What is the most distinctive feature of this site? It is a tryptophan late in the target's chain, which several parts of the binder share. The target is cell wall protein PhiA from Bipolaris, possibly shown as a single domain. The binder is a minibinder of 84 residues.

Target sequence: MKFTTAAIATSVAALAAASPLQTRADDTPLFWTSRLFAIAPGTDFDGKFLQAANSSLLIGLKDQGASCGPDPRDYATFVFGNGTLSLYTANPPQQFYTAADGMGQGNMRYTTGAEPLPRNALRDGFFVDNHGTLKLQFTPTAPIYGLQACPIYNAPGQYKVWMDAFEHPAGQNCTKFEARVDNDWTPEKCHYSE

Starting binder sequence: SLEEKVLKALKRMDPEEVSMFIAQAMKSMGEYGELKAEEPELVDEKELKKLIEVAKALIKFAKENGMDEEIIKDIEQMLKDLQQ

Folding the sequences together gives this model.
């Protein structure tokens, strides 16, 4: 049995193994609380953990500025749902979306609390493939998208992460990369900046 | 220590979060135990040491909270598999 521990905690709610994402049957989310690290050989952000600040997904910040519990941290902790990607927070919730239309060009942001989702925003289609890589597919017939890192103006070594759906989002020159999941065994609930 | 930090994190979780954390941890421990048994040359020692600490924290947490003895025994067996 994939879960040698089908008797996991008698009070445990059923594991949400059923996912409409591109994973095959019987896949249970491997990742309740996770970090994401960049695989981008030859770049100055290769191996760095992804961060969350200014309602954005970022890499290379010296100070993420998140308000966390007892321990400060310079990476974000993510939570995967059934097709959703959220930050590990107490209150308010912070949930990712992508603005995948021609105006948004794959910009990835998160809402905080009751903030309305922008019209045309896509929130359901985040998944982890069988190699542990974060991917995006918002309908069963849509392309599967990866990620790209776009340099932040006047901030060397700092990048904003976009869905890799447009070659030059907002006129930027971006680098394709993979975000690989890594379990966070010491997760802390934070509030990430808006 | 990592064991202490994991235990602190567990104590701040609500029951549903604990259940998901344990499920994820036991899956990771089981997969790594199989890797160690079948292809020991592929074992990442840093990851192995990390999972051992997680297992120790889970056993301590489960005992402190009176969890099902079968779950505790399963985690204890996984810890033995990782250490061997």
């Amino acid at each position: 049995m994939k879960f040698t521990t089908a008797a996991i905690a008698t009070s445990v709610a059923a594991l949400a193994a059923a996912s409409p994402l591109q994973t095959r049957a019987d896949d249970t989310p491997l990742f309740w609380t996770s970090r994401l690290f960049a695989i981008a050989p030859g770049t100055d952000f290769d191996g760095k953990f992804l961060q969350a600040a200014n309602s954005s997904l970022l890499i290379g910040l010296k100070d993420q500025g998140a308000s966390c519990g007892p321990d400060p941290r310079d990476y974000a902790t993510f939570v995967f749902g059934n097709g959703t990607l959220s930050l590990y927070t107490a209150n308010p919730p912070q949930q990712f979306y992508t603005a995948a239309d021609g105006m948004g060009q794959g910009n990835m942001r998160y809402t905080t609390g009751a903030e309305p989702l922008p019209r045309n925003a896509l929130r359901d289609g985040f998944f982890v493939d069988n190699h542990g890589t974060l991917k995006l597919q918002f309908t069963p017939t849509a392309p599967i998208y990866g990620l790209q890192a776009c340099p932040i103006y006047n901030a060397p070594g700092q990048y904003k992460v976009w869905m890799d759906a447009f070659e030059h989002p907002a006129g930027q020159n971006c680098t394709k990369f993979e975000a690989r999941v890594d379990n966070d065994w010491t997760p802390e609930k934070c509030h990430y900046s808006e | 220590s990592l064991e202490e930090k994991v235990l602190k994190a567990l104590k701040r979780m609500d029951p549903e979060e604990v259940s998901m954390f344990i499920a994820q941890a036991m899956k990771s421990m089981g997969e790594y135990g199989e890797l160690k048994a079948e292809e020991p040359e592929l074992v990442d020692e840093k990851e192995l040491k990390k999972l051992i600490e997680v297992a120790k924290a889970l056993i301590k947490f489960a005992k402190e909270n009176g969890m099902d003895e079968e779950i505790i025994k399963d985690i204890e067996q996984m810890l033995k598999d990782l250490q061997q």

That tryptophan is the target's Trp185. In the starting model, the binder's Val6, Phe21, Gln24, Ala25, Ser28, Leu51 and Val54 all pack on it. A second target tryptophan, Trp32, lies against the binder's Glu17, Met20 and Gln24. Around the pair are target residues of mixed character: Asn183, Thr186, Pro187, Lys189 and Tyr88.

All structures and binding outcomes here are computed; none is measured. Each candidate is compared with the baseline, the best design so far, and replaces it only when predicted to bind better.

## Candidate 1: position 17

The binder's Glu17, in helix 2, packs on the target's Trp32 and Tyr88, hydrogen-bonds to Tyr88 and forms a salt bridge with Lys189. Tell me if glutamate 17 to valine compromises binding.

Prediction: Yes, binding is badly compromised, and the baseline stays as it is. Val17 only grazes Tyr88, and the binder shifts on the target. Binder Lys5 loses Thr186, and Arg12 loses Pro70. The likely reason is charge: valine has none to pair with Lys189.

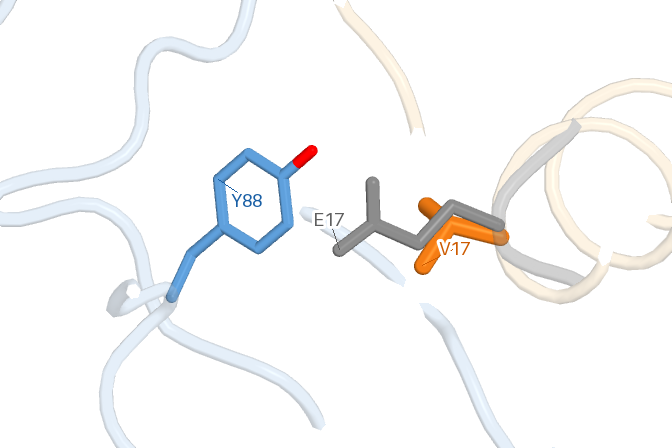
Glutamate 17 to valine beside the target's Tyr88, with the old side chain gray, the new one orange, target residues blue, and the old binder laid onto the new pose. The close-ups each come from a single predicted structure, whose polar contacts are dashed; only those that persist from model to model count as bonds in the text.

## Candidate 2: position 31

The binder's Glu31, further along helix 2, makes only slight contact with the target's Leu30. What does glutamate 31 to tyrosine do to binding?

Prediction: It strengthens binding, so the baseline now carries Tyr31. The new side chain packs on the target's Asp27. The pose also shifts: binder Pro15 gains Met1 and Phe3, Val18 gains Phe3, and Glu17 loses its packing on Tyr88. The mutation removes a negative charge close to acidic Asp27, which plausibly helps.

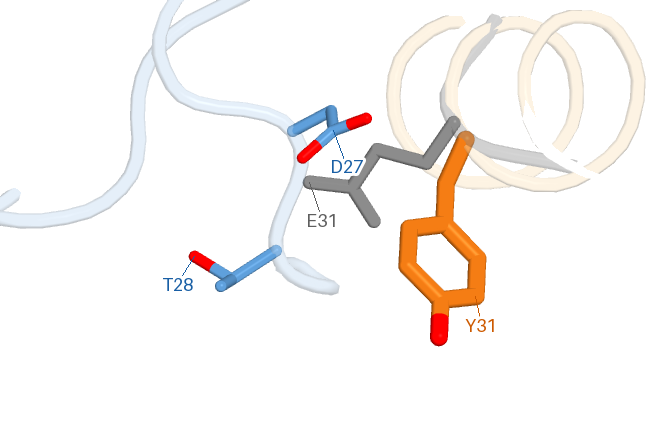
Glutamate 31 to tyrosine near the target's Asp27 and Thr28, with the old binder laid onto the new pose.

## Candidate 3: position 31 again

Tyr31 of the baseline packs on the target's Asp27. Is binding to the target enhanced by the tyrosine 31 to threonine variant?

Prediction: No, it is essentially unaltered, and the baseline keeps Tyr31. Thr31 has no lasting contact with the target, and binder Met20 loses Leu15. Threonine, like tyrosine, is uncharged. That suggests the absence of a negative charge matters more here than the aromatic ring.

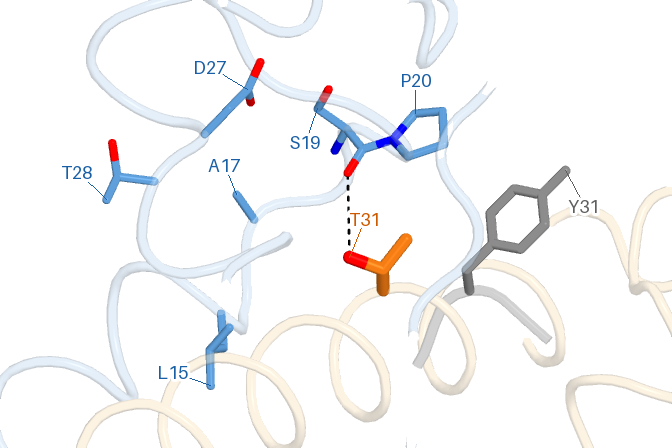
Tyrosine 31 to threonine, with the target's Leu15, Ala17, Ser19, Pro20, Asp27 and Thr28.

## Candidate 4: position 20

The binder's Met20, in helix 2, packs on the target's Leu15 and Trp32. Tell me if methionine 20 to serine compromises binding.

Prediction: Yes, binding is compromised, and the baseline is unchanged. Ser20 packs on the target's Phe31 instead, and the pose shifts. Binder Glu17 regains its packing and hydrogen bond with Tyr88 but leaves Trp32, while Gln24 loses its hydrogen bonds to the backbone of Trp32 and Thr33. Serine is small and polar, so it probably covers the greasy surface of Trp32 poorly.

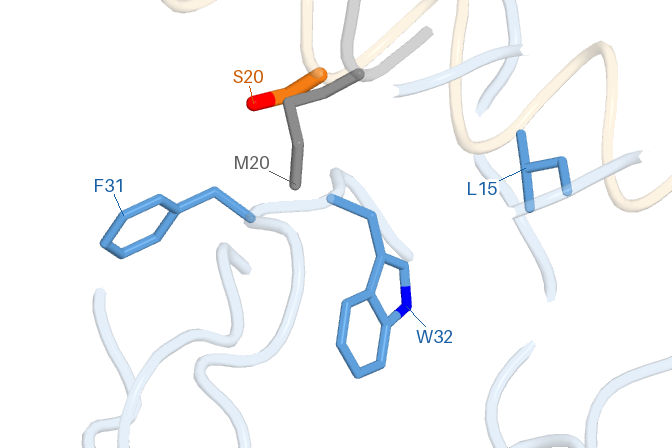
Methionine 20 to serine, with the target's Leu15, Phe31 and Trp32.

## Candidate 5: position 25

The binder's Ala25, in helix 2, packs on the target's Trp185. What does alanine 25 to asparagine do to binding?

Prediction: It weakens binding severely, and the baseline stands. The model can no longer place the binder with confidence, so no new contacts can be read. Asparagine is larger and more polar than alanine, and either property could be unwelcome against Trp185.

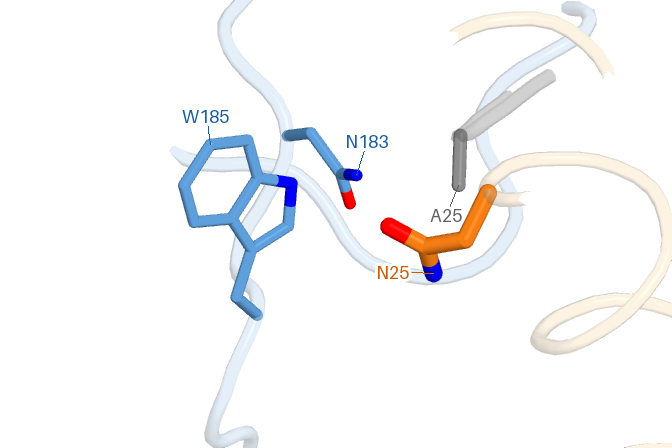
Alanine 25 to asparagine, with the target's Asn183 and Trp185.

## Candidate 6: position 2

The binder's Leu2, near the start of helix 1, just reaches the target's Thr186. Is binding to the target enhanced by the leucine 2 to valine variant?

Prediction: No, it is essentially unaltered, and the baseline keeps Leu2. Val2 makes no steady contact. Elsewhere, binder Ala9 loses Thr186, Met13 loses Pro187 and Pro15 loses Met1. Leucine and valine are both hydrophobic, and this position had little contact to lose, which may be why the change is tolerated.

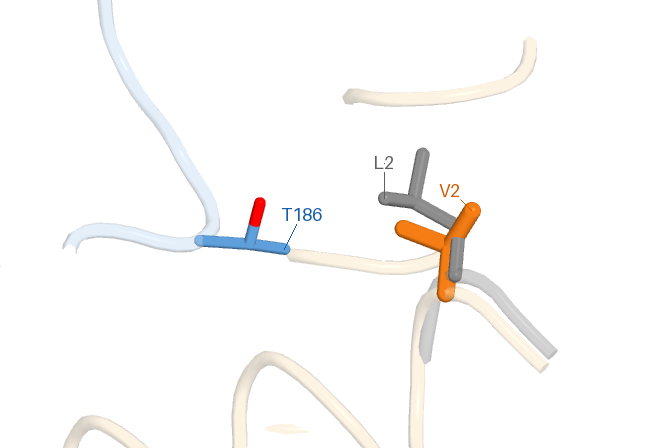
Leucine 2 to valine beside the target's Thr186.

## Candidate 7: position 24

The binder's Gln24, in helix 2, is a hub. It packs on the target's Leu30, Trp32 and Trp185, and its side chain hydrogen-bonds to the backbone of Trp32 and Thr33 and to the side chains of Thr33 and Asn183. Tell me if glutamine 24 to glutamate compromises binding.

Prediction: Yes, severely, and the baseline keeps Gln24. The binder's position becomes uncertain, leaving no reliable contacts to describe. The two side chains are nearly the same size, so the added negative charge, in place of a neutral amide, is the likely problem.

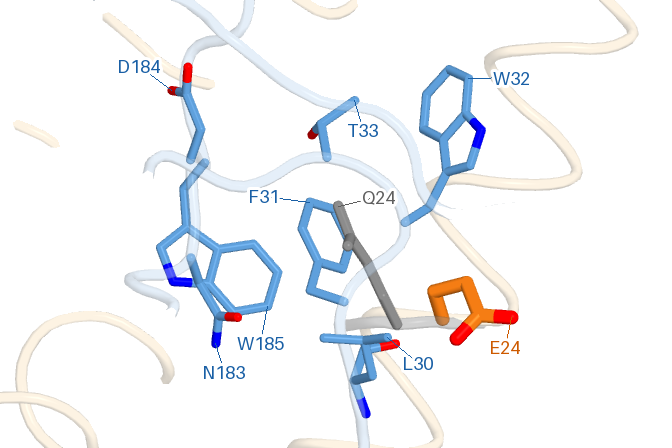
Glutamine 24 to glutamate, with the target's Leu30, Phe31, Trp32, Thr33, Asn183, Asp184 and Trp185.

## Candidate 8: position 17 again

In the current baseline, the binder's Glu17 packs on the target's Trp32 and keeps its salt bridge with Lys189. What does glutamate 17 to threonine do to binding?

Prediction: It weakens binding, and the baseline is retained. Thr17 packs on Tyr88, and binder Gln24 gains packing on Asn183. Against that, Lys5 loses Thr186, Pro15 loses Phe3 and Met20 loses Leu15. Threonine is polar but uncharged, so like valine it cannot pair with Lys189, which probably contributes to the loss.

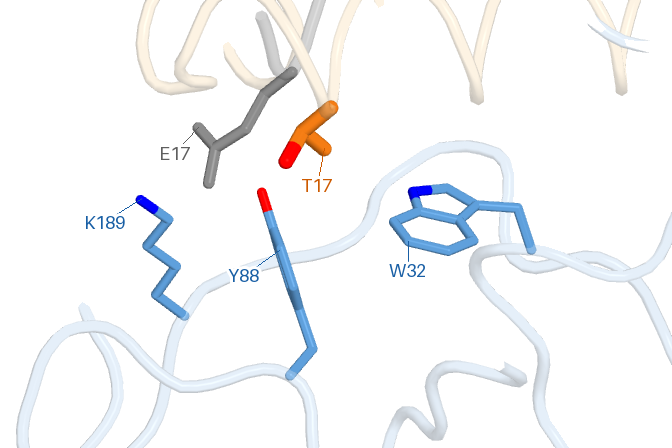
Glutamate 17 to threonine, with the target's Trp32, Tyr88 and Lys189.

## Candidate 9: position 22

The binder's Ile22, in helix 2, packs on the target's Ile8. Is binding to the target enhanced by the isoleucine 22 to phenylalanine variant?

Prediction: No, it is greatly diminished, and the baseline keeps Ile22. Phe22 finds no steady partner on the target. Binder Gln24 loses its hydrogen bond to Asn183, and Ile71 loses Ile8. Phenylalanine is bulkier and may fit poorly, though the listed contacts do not fully explain so large a fall.

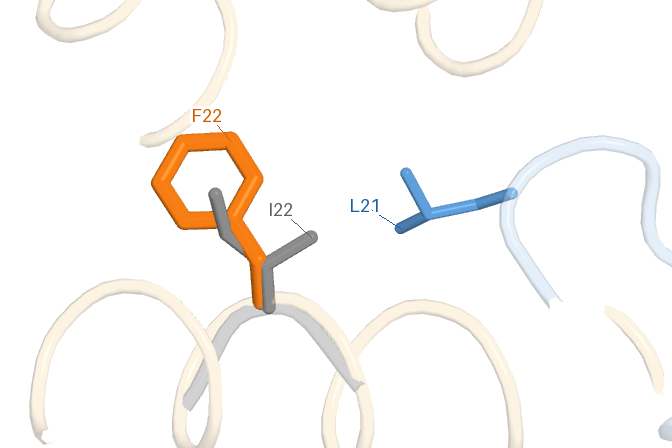
Isoleucine 22 to phenylalanine near the target's Leu21, with the old binder laid onto the new pose.

## Candidate 10: position 47

The binder's Glu47, in helix 3, hydrogen-bonds to the target's Trp185 but also sits near Asp182, a like charge. Tell me if glutamate 47 to leucine compromises binding.

Prediction: Yes, binding is badly compromised, and the baseline stays. Leu47 has no steady contact, and the pose shifts. Binder Pro15 loses Met1 and Phe3, and Met20 loses Leu15. Leucine's side chain cannot hydrogen-bond, so losing the link to Trp185 probably outweighs any relief from the nearby Asp182.

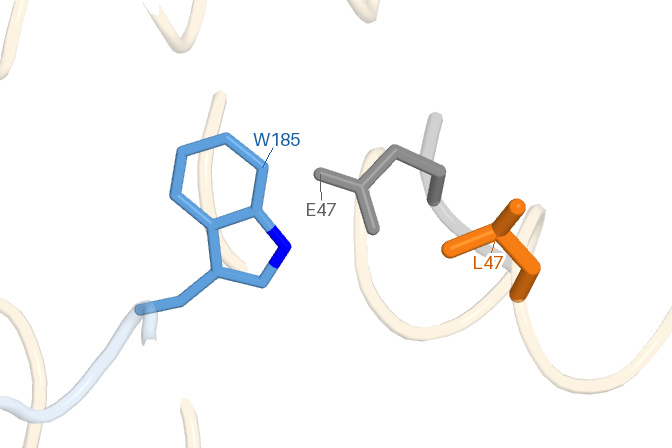
Glutamate 47 to leucine beside the target's Trp185.

## Candidate 11: position 21

The binder's Phe21, in helix 2, packs on the target's Trp32, Trp185 and Pro187. What does phenylalanine 21 to tryptophan do to binding?

Prediction: Nothing notable; binding holds steady, and the baseline keeps Phe21. Trp21 still packs on both target tryptophans and adds a hydrogen bond to the backbone of Trp185, but it gives up Pro187. Binder Glu17 gains packing and a hydrogen bond with Tyr88, while Lys5 loses Thr186. Both side chains are large and aromatic, which likely explains the tolerance.

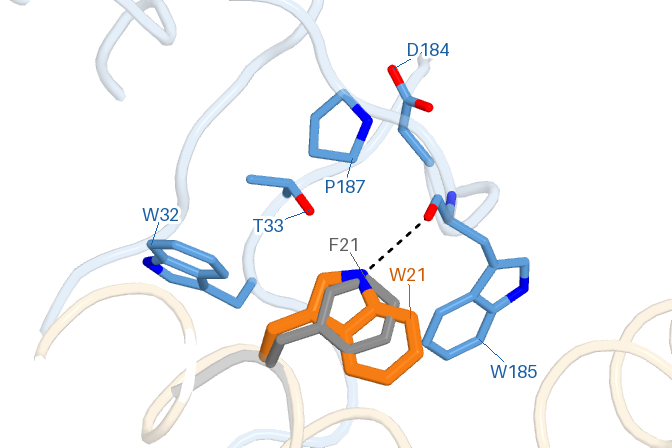
Phenylalanine 21 to tryptophan, with the target's Trp32, Thr33, Asp184, Trp185 and Pro187, and the old binder laid onto the new pose.

## Candidate 12: position 47 again

The baseline's Glu47 still hydrogen-bonds to the target's Trp185 with Asp182 close by. Is binding to the target enhanced by the glutamate 47 to lysine variant?

Prediction: No, it is greatly diminished, and the baseline keeps Glu47. Lys47 forms a salt bridge with the target's Asp27, yet binder Tyr31 loses Asp27 and Lys50 loses Trp185. The hydrogen bond from position 47 to Trp185 is gone, as it is with leucine. That shared loss is a plausible cause, and a favorable charge pair does not make up for it.

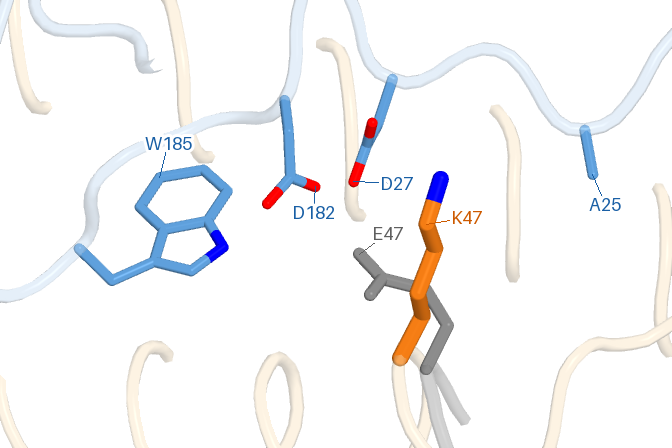
Glutamate 47 to lysine, with the target's Ala25, Asp27, Asp182 and Trp185.

## Candidate 13: position 8

The binder's Lys8, in helix 1, makes only passing contact with the target's Pro70 and Asp71. Tell me if lysine 8 to arginine compromises binding.

Prediction: It doesn't; binding is about the same, and the baseline keeps Lys8. Arg8 has no steady contact. The positive charge is preserved at a position that touches little, so a small effect is unsurprising.

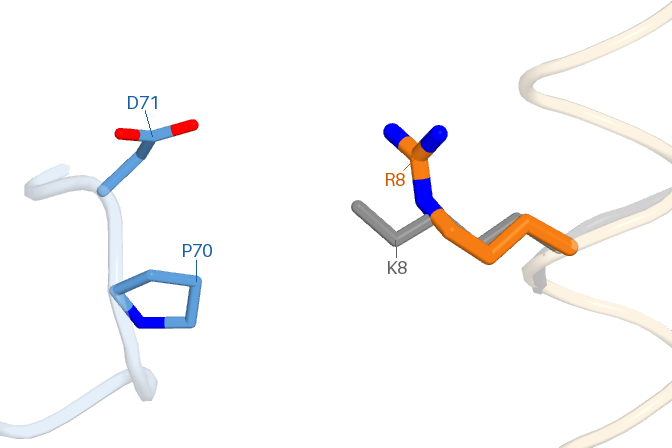
Lysine 8 to arginine, with the target's Pro70 and Asp71.

## Candidate 14: position 67

The binder's Met67, in a loop, packs on the target's Phe3 and Ile8. What does methionine 67 to isoleucine do to binding?

Prediction: It strengthens binding, so the baseline now carries Ile67 along with Tyr31. Surprisingly, Ile67 makes no steady contact with the target, and binder Ile71 loses Ile8. The contacts do not explain this gain.

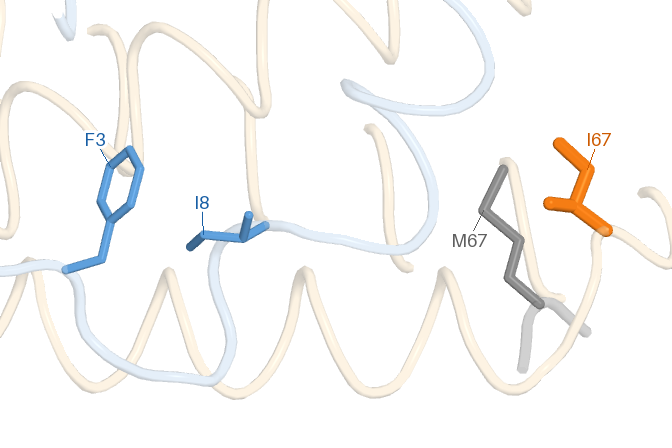
Methionine 67 to isoleucine, with the target's Phe3 and Ile8.

## Candidate 15: position 38

The binder's Glu38, in helix 2, has no steady contact with the target. Is binding to the target enhanced by the glutamate 38 to aspartate variant?

Prediction: No, it is essentially unaltered, and the baseline keeps Glu38. Asp38 also touches nothing steadily, though binder Asp68 gains packing on the target's Thr4. The charge is unchanged and the position lies outside the contacts, which fits the flat result.

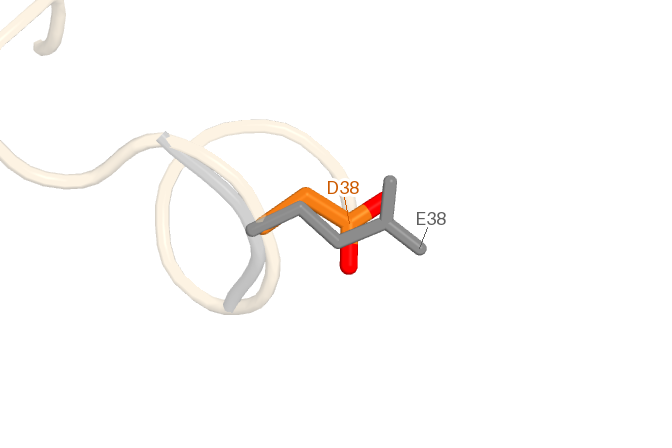
Glutamate 38 to aspartate, with the old binder laid onto the new pose and no target residue close enough to be drawn.

## Candidate 16: position 71

The binder's Ile71, in helix 4, has no steady target contact in the current baseline. Tell me if isoleucine 71 to valine compromises binding.

Prediction: No, binding is intact but not improved, so the baseline keeps Ile71. Val71 packs on the target's Ile8, and binder Val6 packs on Trp185. Both side chains are hydrophobic and similar in size, so a modest effect is reasonable.

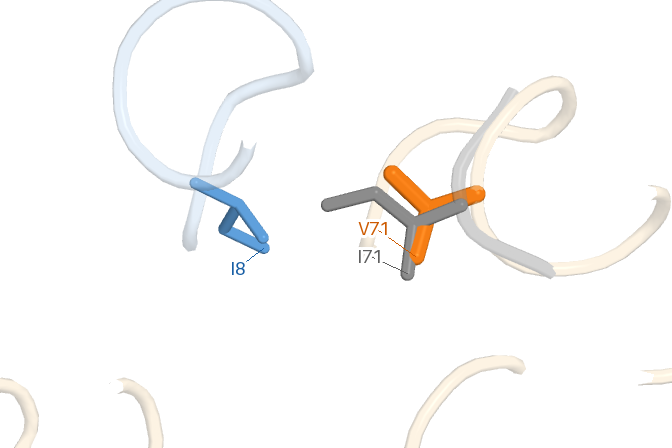
Isoleucine 71 to valine beside the target's Ile8, with the old binder laid onto the new pose.

## Candidate 17: position 81

The binder's Asp81, in helix 4, has no steady contact with the target. What does aspartate 81 to tyrosine do to binding?

Prediction: Nothing notable; binding holds steady, and the baseline keeps Asp81. Tyr81 packs on the target's Leu21, and binder Ile71 gains Ile8, but Ser28 loses its hydrogen bond to Asn183. The new packing may simply be offset by that loss.

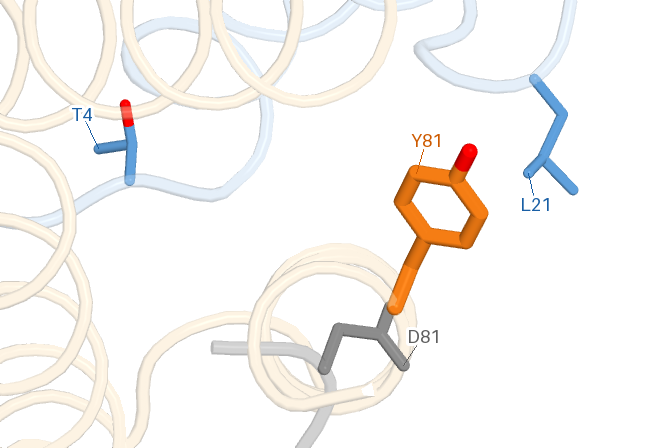
Aspartate 81 to tyrosine, with the target's Thr4 and Leu21.

## Where does the design end up?

The best design is the starting binder with two mutations, glutamate 31 to tyrosine and methionine 67 to isoleucine. It is predicted to bind far better than the start.

Final binder sequence: SLEEKVLKALKRMDPEEVSMFIAQAMKSMGYYGELKAEEPELVDEKELKKLIEVAKALIKFAKENGIDEEIIKDIEQMLKDLQQ

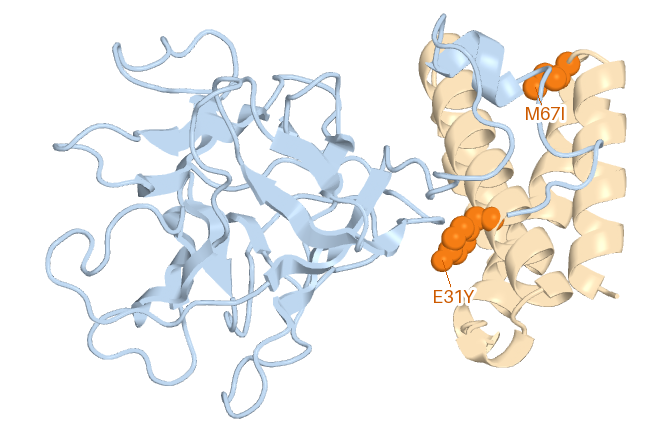
The whole final complex, with the target pale blue, the binder pale orange, and the side chains that differ from the start as orange spheres.

## What does this target want from a binder?

The predictions favor a helix 2 that covers both target tryptophans. Position 21 wants a large aromatic, either phenylalanine or tryptophan. Position 20 favors methionine over small, polar serine, and position 25 favors small alanine over asparagine. Position 24 wants glutamine's neutral amide; glutamate there is predicted to be very costly.

Charge needs care. Position 17 favors glutamate, which pairs with the target's Lys189; neutral valine and threonine both fare worse. Position 47 also favors glutamate, despite the nearby Asp182, probably for its hydrogen bond to Trp185. Position 31, near Asp27, does better with uncharged tyrosine or threonine than with glutamate.

Away from this core, position 22 favors isoleucine over bulkier phenylalanine. Isoleucine is also favored at position 67, for reasons the contacts leave open. Positions 2, 8, 38, 71 and 81 tolerate the single mutation tried at each, so they offer little predicted gain so far. The main things to avoid are a changed charge at positions 17, 24 and 47, and polar replacements where helix 2 meets the tryptophans.